The target is YALI0D15136p, from Yarrowia.

Target sequence: MLTTPYPVGSLGAENIRWMLEFDLAVEDADPSQDKHRHVKLLLEHFPLEEKLWLRRRFDRISKEIQETEGVDPEGSSSNKIVFGNKYWAAVRRYVLDNWCPTTTYVRLYQDLRDVHREDFFNNRDFSRRVQFLFHLCYRNTFDEEDERQVYMRGDPNYKFFNPSVKPWIDQVDEYVAIIE

Starting minibinder: MDFLEAYQDFKKDILDRYERKMARLEKKAEEEGIDLEILRAIYLAPLEHLLPIIRRYDKELEKRS

This is the structural model for those sequences.
């Protein structure tokens, strides 16, 4: 579980990075994927001052979703899933909106498009940087083709990988392991 | 790449990605008899976060002109 506090003193990319790490940590730790619990855990990572006003806003977000979407968090299993995911997404958006200038995402996208193999000592570091920026930009809503295009743009050697022979990601793993 | 050009690429990429993923979810919902709203809540809600950012930035660009 992620134990570091939310970086209330930062603005922009660091806050997005923290939220991605938190999101991944709670997804790995909680098989039930109880998004209400995830929101409560998120609040625990804020200092008291921020926690108090965030709690009020999160409660308001919950009520707005129930009222406008007609989704009862105490209802059927599918209602709980729809509500939970909408609630979690809205909470993440609200938090990041308070700490991220509107240009932050464009600058991250710019960084992703400018990643080139020649800027790194080895294939592993290039691959790690691509994956890190890709997840920051798209927040787990990517597909393999989009990821392949970023790799191929930054390093022409990835153009020779053949996904018909074996999964693309397995070929990346083999490639980054070979050279040191 | 200059910032305004990067923004137009970012905007196009997000909108194109959203359309592709929505189309795939619509097909999946139809084929499997699943409520599209459930699929959207699970798979698209994070991407939908980025759409308001585009709207806010477009408004900021309008103010600068």
């Amino acid at each position: 579980m992620l134990t570091t506090p939310y970086p209330v003193g930062s603005l922009g990319a660091e806050n997005i990075r923290w939220m991605l790490e938190f999101d991944l940590a709670v997804e790995d730790a909680d098989p039930s994927q109880d998004k209400h619990r995830h929101v409560k855990l998120l609040l625990e990572h804020f200092p008291l001052e921020e926690k108090l006003w965030l709690r009020r806003r999160f409660d308001r977000i919950s009520k707005e979703i129930q009222e406008t979407e007609g989704v009862d968090p105490e209802g059927s299993s599918s209602n709980k899933i729809v509500f939970g995911n909408k609630y979690w997404a809205a909470v993440r958006r609200y938090v990041l909106d308070n700490w991220c200038p509107t240009t932050t995402y464009v600058r991250l996208y710019q960084d992703l498009r400018d990643v080139h193999r020649e800027d790194f000592f080895n294939n592993r570091d290039f691959s790690r940087r691509v994956q890190f920026l890709f997840h920051l930009c798209y927040r787990n809503t990517f597909d393999e083709e989009d990821e392949r295009q970023v790799y191929m743009r930054g390093d022409p050697n990835y153009k020779f990988f053949n996904p018909s022979v074996k999964p693309w990601i397995d070929q990346v793993d083999e490639y980054v392991a070979i050279i040191e | 790449m200059d910032f305004l050009e990067a923004y137009q690429d970012f905007k196009k990429d997000i909108l194109d990605r959203y359309e592709r993923k929505m189309a795939r979810l619509e097909k999946k919902a139809e084929e499997e008899g699943i409520d599209l709203e459930i699929l959207r809540a699970i798979y698209l809600a994070p991407l939908e976060h980025l759409l308001p950012i585009i709207r806010r930035y477009d408004k900021e660009l309008e103010k600068r002109s």

Every structure and change in binding described here was predicted by computation, and none was measured.

## Trial 1: L50F

The binder's Leu50, in helix 2, became phenylalanine. Its contacts were unknown, since the starting design had no reliable pose on the target. In predicted binding, L50F was neither a gain nor a loss. The pose stayed uncertain, and the starting design remained the incumbent.

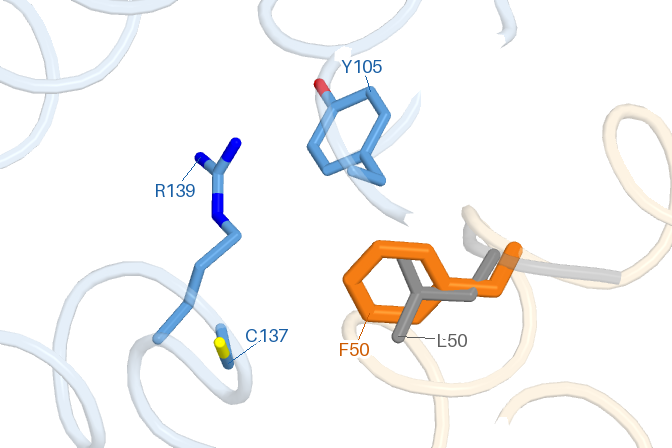
L50F, with the old side chain in gray, the new one in orange, and target Tyr105, Cys137 and Arg139 in blue. The close-ups each come from a single predicted structure, whose polar contacts are dashed; the discussion ignores those that don't recur across predictions.

## Trial 2: M1K/A41P/R56H

These mutations changed the binder's N-terminal Met1 and helix 2 residues Ala41 and Arg56, none with known partners. The variant was predicted to bind neither more strongly nor more weakly than the incumbent. It too lacked a trustworthy pose and was set aside.

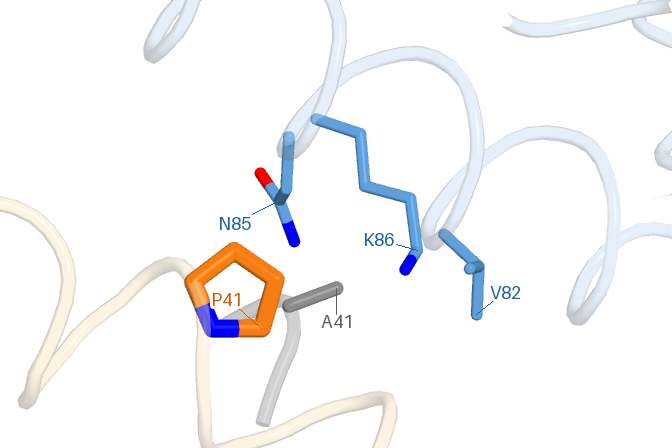
A41P with target Val82, Asn85 and Lys86.

## Trial 3: R17L

Leucine replaced the binder's Arg17, a helix 1 residue with no established contacts. Following R17L, the binder was expected to bind more weakly, so arginine stayed. The lost charge may have mattered, but there was no dependable pose to show how.

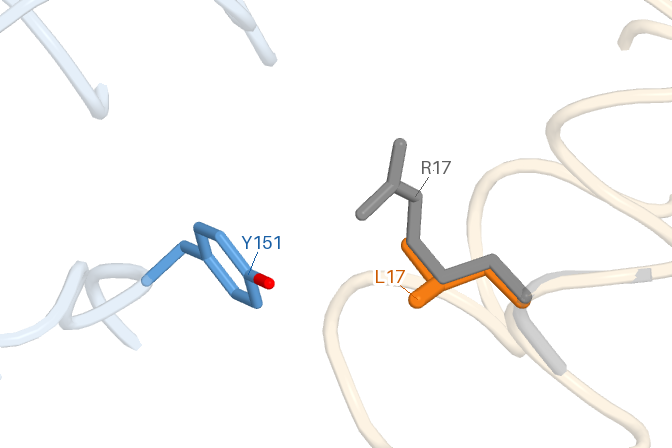
R17L with target Tyr151, the old binder overlaid on the new pose.

## Trial 4: F3Y/R20H/A41L

This trial altered the binder's Phe3 and Arg20 in helix 1 and Ala41 in helix 2, whose contacts were also unknown. The combination was a predicted step backward and was dropped. With the pose unresolved, no contact could explain why.

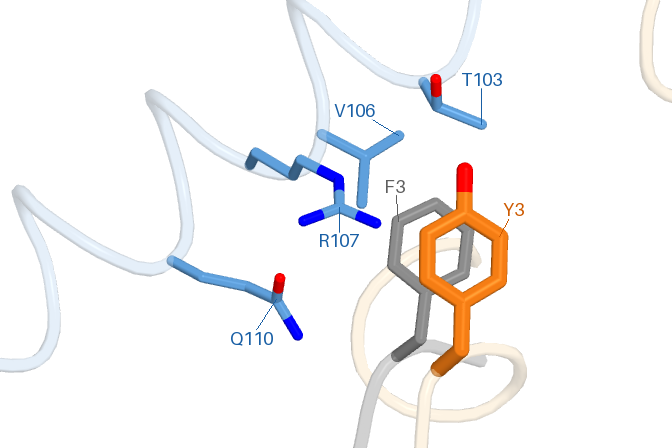
F3Y with target Thr103, Val106, Arg107 and Gln110.

## Trial 5: Y43F/E60A

In the binder's helix 2, Tyr43 lost its hydroxyl and Glu60 its charge. Neither had an identifiable partner. The variant was modelled as a weaker binder than the incumbent and was discarded. Its placement was too uncertain to suggest a cause.

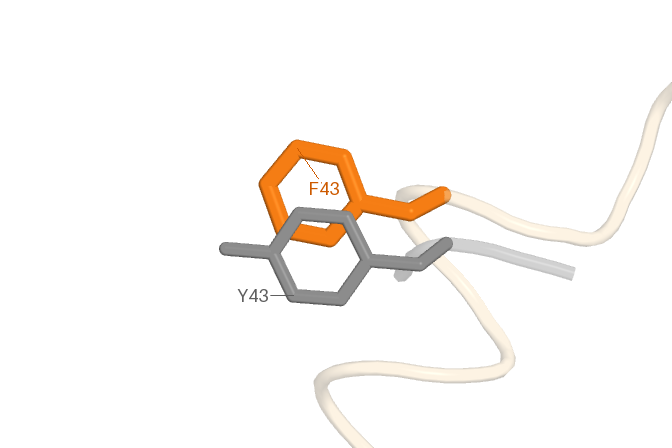
Y43F, with no target residue near enough to draw.

## Trial 6: F10W

The binder's Phe10, in helix 1 and without known contacts, became tryptophan. Following F10W, the binder was predicted to bind more strongly, and it became the incumbent. It now had a credible pose, with Trp10 against target Tyr105, Val106 and Tyr109. The larger indole ring probably covered this aromatic, hydrophobic patch well enough to anchor the helix.

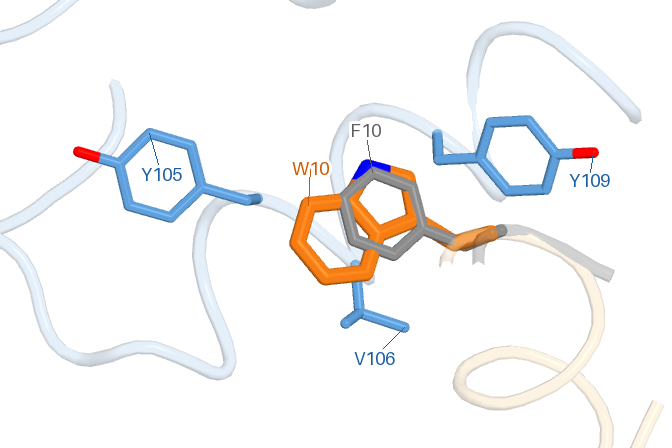
F10W with target Tyr105, Val106 and Tyr109.

## Trial 7: Y57N

Asparagine replaced the binder's Tyr57, which rested on target Thr102 from helix 2. In predicted binding, Y57N was an improvement, and it was kept.

Asn57 still touched Thr102 and added a hydrogen bond, suggesting that a small amide suited the threonine's hydroxyl. Shifts elsewhere may also have counted: binder Tyr7, Pro46 and His49 met target Thr102, Arg139 and Tyr105, respectively, while binder Asp9 lost its hydrogen bond to target Tyr109.

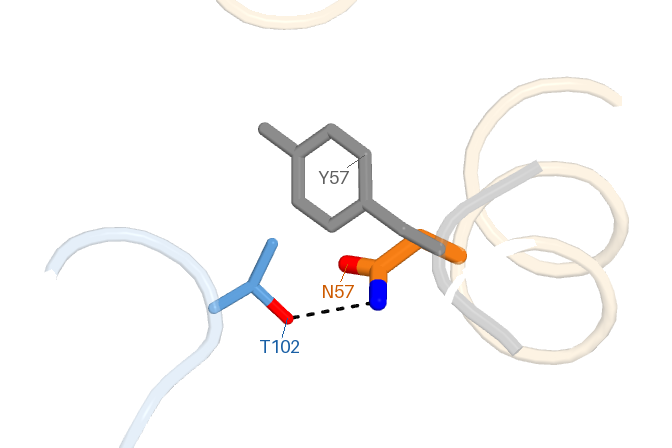
Y57N with target Thr102.

## Trial 8: D9N/R17Q/I42A

Before these mutations, binder Asp9 grazed target Tyr109, binder Ile42 lay against target Ile81, and binder Arg17 made a hydrogen bond to target Tyr138 and a salt bridge to target Asp146. The variant was computed to be the weaker binder and was dropped.

Gln17 kept the hydrogen bond but lost the salt bridge, Ala42 only brushed target Asn140, and Asn9 changed little. Either the missing charge or the reduced packing could have been responsible.

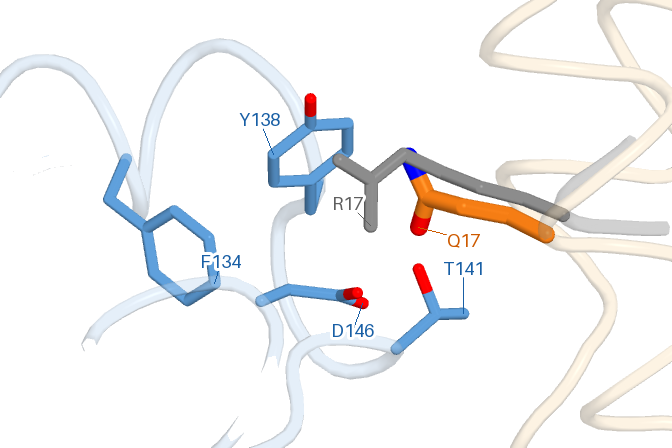
R17Q with target Phe134, Tyr138, Thr141 and Asp146.

## Trial 9: M1Q/D9E/A41T

The binder's Met1 and Asp9 only skimmed target Gln110 and Tyr109, respectively, while its Ala41 sat against target Val82. Following M1Q/D9E/A41T, the binder was expected to bind more strongly, and all three mutations were carried forward.

Glu9, one carbon longer than aspartate, leaned on target Tyr109 and reached target Arg113 for a salt bridge. Thr41 packed against target Asn85 and Lys86, hydrogen-bonding to the former. Gln1 stayed peripheral, so the other two were likelier contributors, though neither was tested alone.

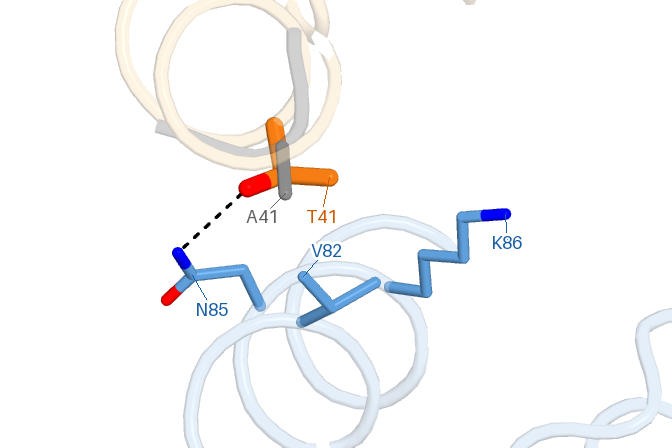
A41T with target Val82, Asn85 and Lys86.

## Trial 10: E9A/R17K/I38A

These mutations replaced binder Glu9 and Arg17, salt-bridged to target Arg113 and Asp146, and binder Ile38, which lightly touched the target helix around Val82. In modelled binding, this was a step backward, and the incumbent stood.

Ala9 lost its salt bridge. Lys17, although positive, lay against target Tyr138 and Asp146 with neither hydrogen bond nor salt bridge, and Ala38 made no lasting contact. The lost polar interactions plausibly added up.

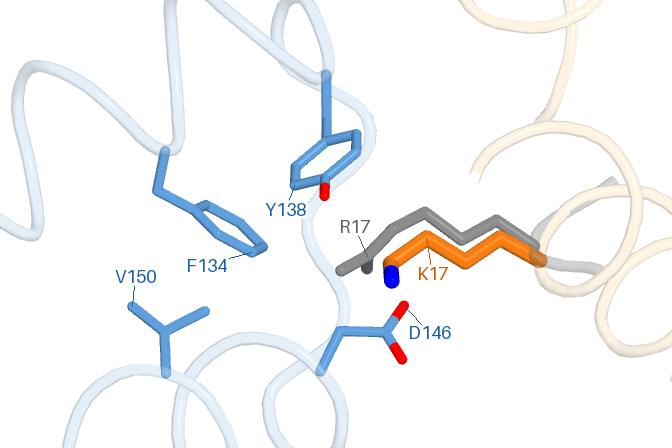
R17K with target Phe134, Tyr138, Asp146 and Val150.

## Trial 11: T41A/I42V

The binder's Thr41, which hydrogen-bonded to target Asn85 and touched target Lys86, reverted to alanine. Its neighbour Ile42, barely reaching Asn85, became valine. The variant was the weaker binder by prediction and was not kept.

Ala41 packed against target Val82 and Asn85 without a hydrogen bond, while Val42 remained marginal. This pointed toward threonine's hydroxyl being useful, without isolating it.

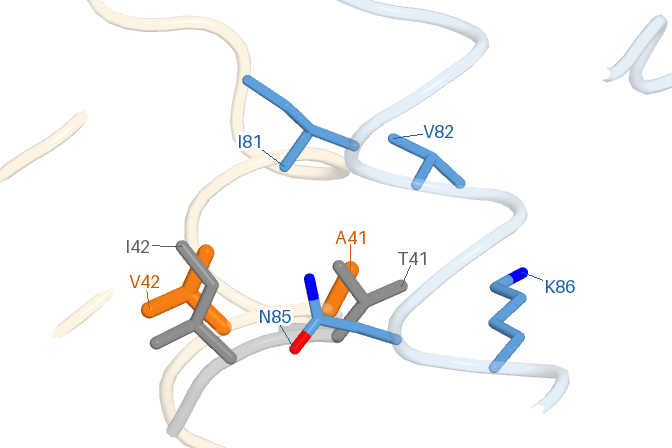
T41A/I42V with target Ile81, Val82, Asn85 and Lys86.

## Trial 12: A45P/P46Y

In helix 2, binder Ala45 grazed target Ala89, and binder Pro46 met target Arg139 through packing and a backbone hydrogen bond. Following A45P/P46Y, predicted binding was stronger, making this the incumbent.

Pro45 settled onto Ala89. Tyr46 spread across target Cys137, Tyr138 and Arg139 and hydrogen-bonded to the backbone of target Leu136. Broader packing was a likely benefit, although moving the proline may also have reshaped the helix.

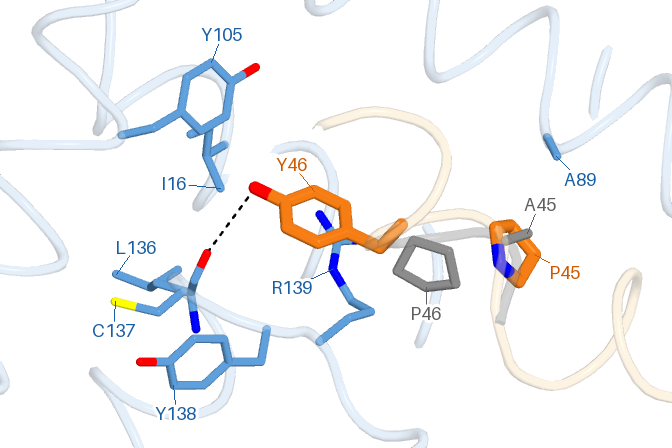
A45P/P46Y with target residues including Ala89, Leu136, Cys137, Tyr138 and Arg139.

## Trial 13: D35E

The binder's Asp35, a loop residue with no persistent target contact, was lengthened to glutamate. In computed binding, D35E was neither a gain nor a loss, and it was left out. Glu35 did hydrogen-bond to target Ser78, but such a bond may merely have replaced one to water.

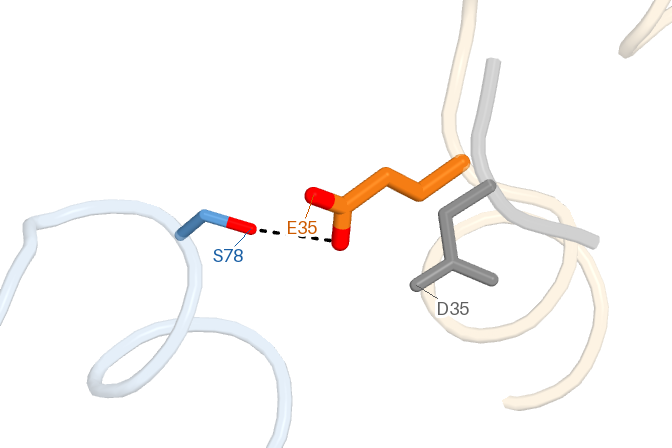
D35E with target Ser78.

## Trial 14: D35E/I38V/N57Q

The same loop mutation was joined by changes to binder Ile38, which brushed target Ser78 and Val82, and binder Asn57, hydrogen-bonded to target Thr102. The variant was predicted to be neither stronger nor weaker, so the incumbent stayed.

Glu35 again reached Ser78, Val38 packed against Val82, and Gln57 preserved the Thr102 bond. Any gains may have been offset as binder Gln1 lost a hydrogen bond to target Arg113 and binder Glu9 its packing with target Tyr109.

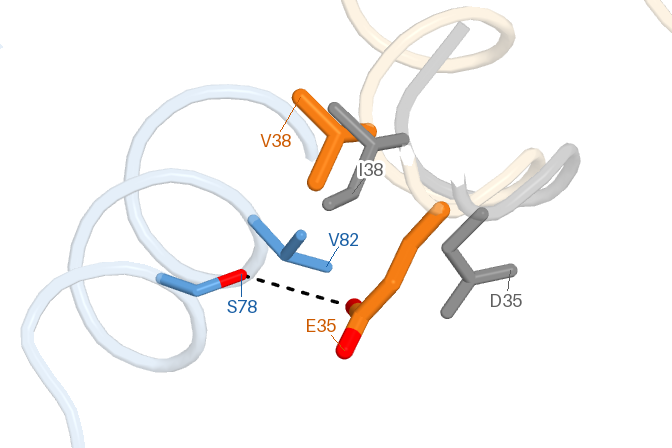
D35E/I38V with target Ser78 and Val82.

## Trial 15: R24V

Valine replaced the binder's Arg24, a helix 1 residue salt-bridged to target Asp143. Following R24V, the binder was expected to bind about as strongly as before, and arginine was retained. Val24 touched target Phe142 instead, so hydrophobic contact perhaps compensated for the lost ion pair.

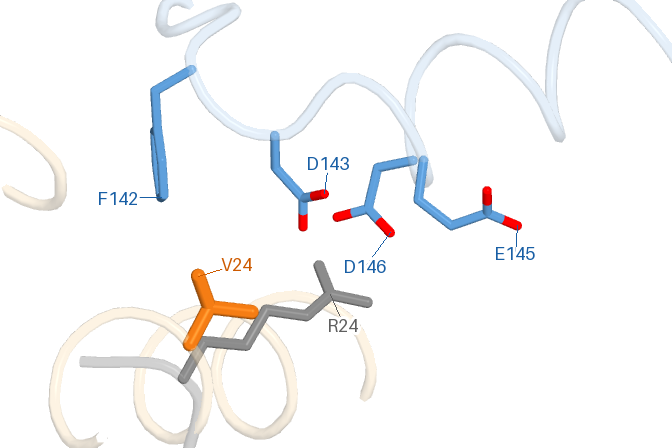
R24V with target Phe142, Asp143, Glu145 and Asp146.

## Trial 16: R17S

Serine replaced the binder's Arg17, which engaged target Tyr138 and Asp146 but also sat near the positive charge of target Arg153. In predicted binding, R17S was a large step backward and was rejected.

Ser17 scarcely reached Asp146, and distant contacts slipped, including binder His49's hydrogen bond to target Tyr105. Variants with leucine, glutamine or lysine here had also fared worse, the last two alongside other mutations. The site therefore seemed to need both arginine's reach and its charged, hydrogen-bonding guanidinium group.

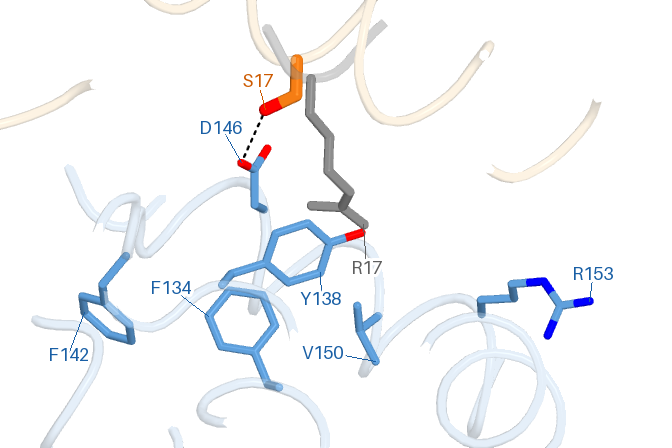
R17S with target residues including Tyr138, Asp146 and Arg153.

## Trial 17: W10M

Methionine replaced the binder's Trp10, which lay on target Tyr105, Val106 and Tyr109. The variant was modelled as a far weaker binder, so tryptophan stayed. With Met10 the pose became unreliable, as it had been with phenylalanine. Hydrophobicity alone was apparently insufficient without the broad, rigid indole.

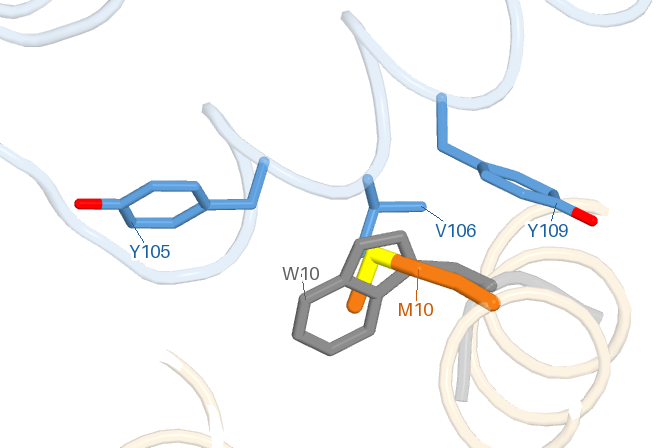
W10M with target Tyr105, Val106 and Tyr109.

## Trial 18: I38V/P52D/I53V

Along the binder's helix 2, Ile38 skimmed target Ser78 and Val82, Pro52 had no stable partner, and Ile53 rested on target Thr102 and Tyr105. Following I38V/P52D/I53V, the binder was predicted to bind more strongly, and the mutations were kept.

The contacts did not explain this. Both valines roughly preserved the old interactions, Asp52 sat near the like-charged target Asp97, and binder Tyr46 lost its hydrogen bond to target Leu136. Removing a proline may have steadied the helix, but that was not tested separately.

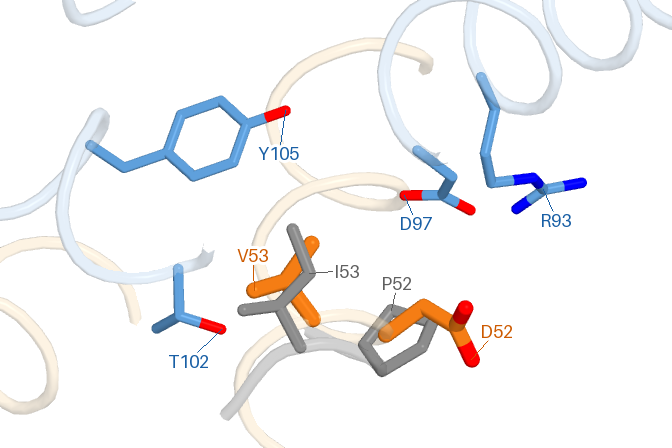
P52D/I53V with target Arg93, Asp97, Thr102 and Tyr105.

## What the predictions favor

The best design came from trial 18 and carried M1Q/D9E/F10W/I38V/A41T/A45P/P46Y/P52D/I53V/Y57N. It had a confidently modelled interface and far better predicted binding than the start.

Final sequence: QDFLEAYQEWKKDILDRYERKMARLEKKAEEEGIDLEVLRTIYLPYLEHLLDVIRRNDKELEKRS

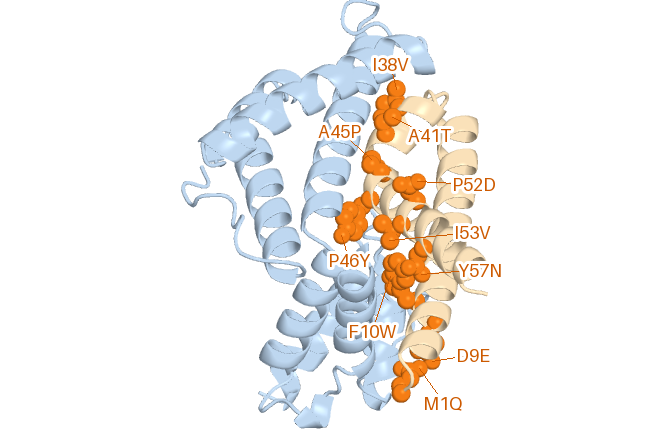
The final complex, with the target in pale blue, the binder in pale orange, and side chains that differ from the start as orange spheres.

The clearest predicted preferences were in the binder's helix 1: tryptophan at position 10 to cover target Tyr105, Val106 and Tyr109, and arginine at 17 to hold target Tyr138 and Asp146. Complementary charges surrounded them, with binder Glu9 facing target Arg113, binder Arg20 facing target Asp146, and binder Lys21 and the replaceable Arg24 facing target Asp143.

In helix 2, the predictions favored an amide at position 57 for target Thr102. On evidence from combined mutations only, they also favored threonine at 41 for target Asn85, proline at 45 for target Ala89, and tyrosine at 46 for target Tyr138 and Arg139.

An extra hydrogen bond from the binder's loop brought no predicted benefit. The changes to avoid were smaller side chains at position 10, the tested substitutes for Arg17 and, less certainly, trimming Glu9 or Thr41 to alanine.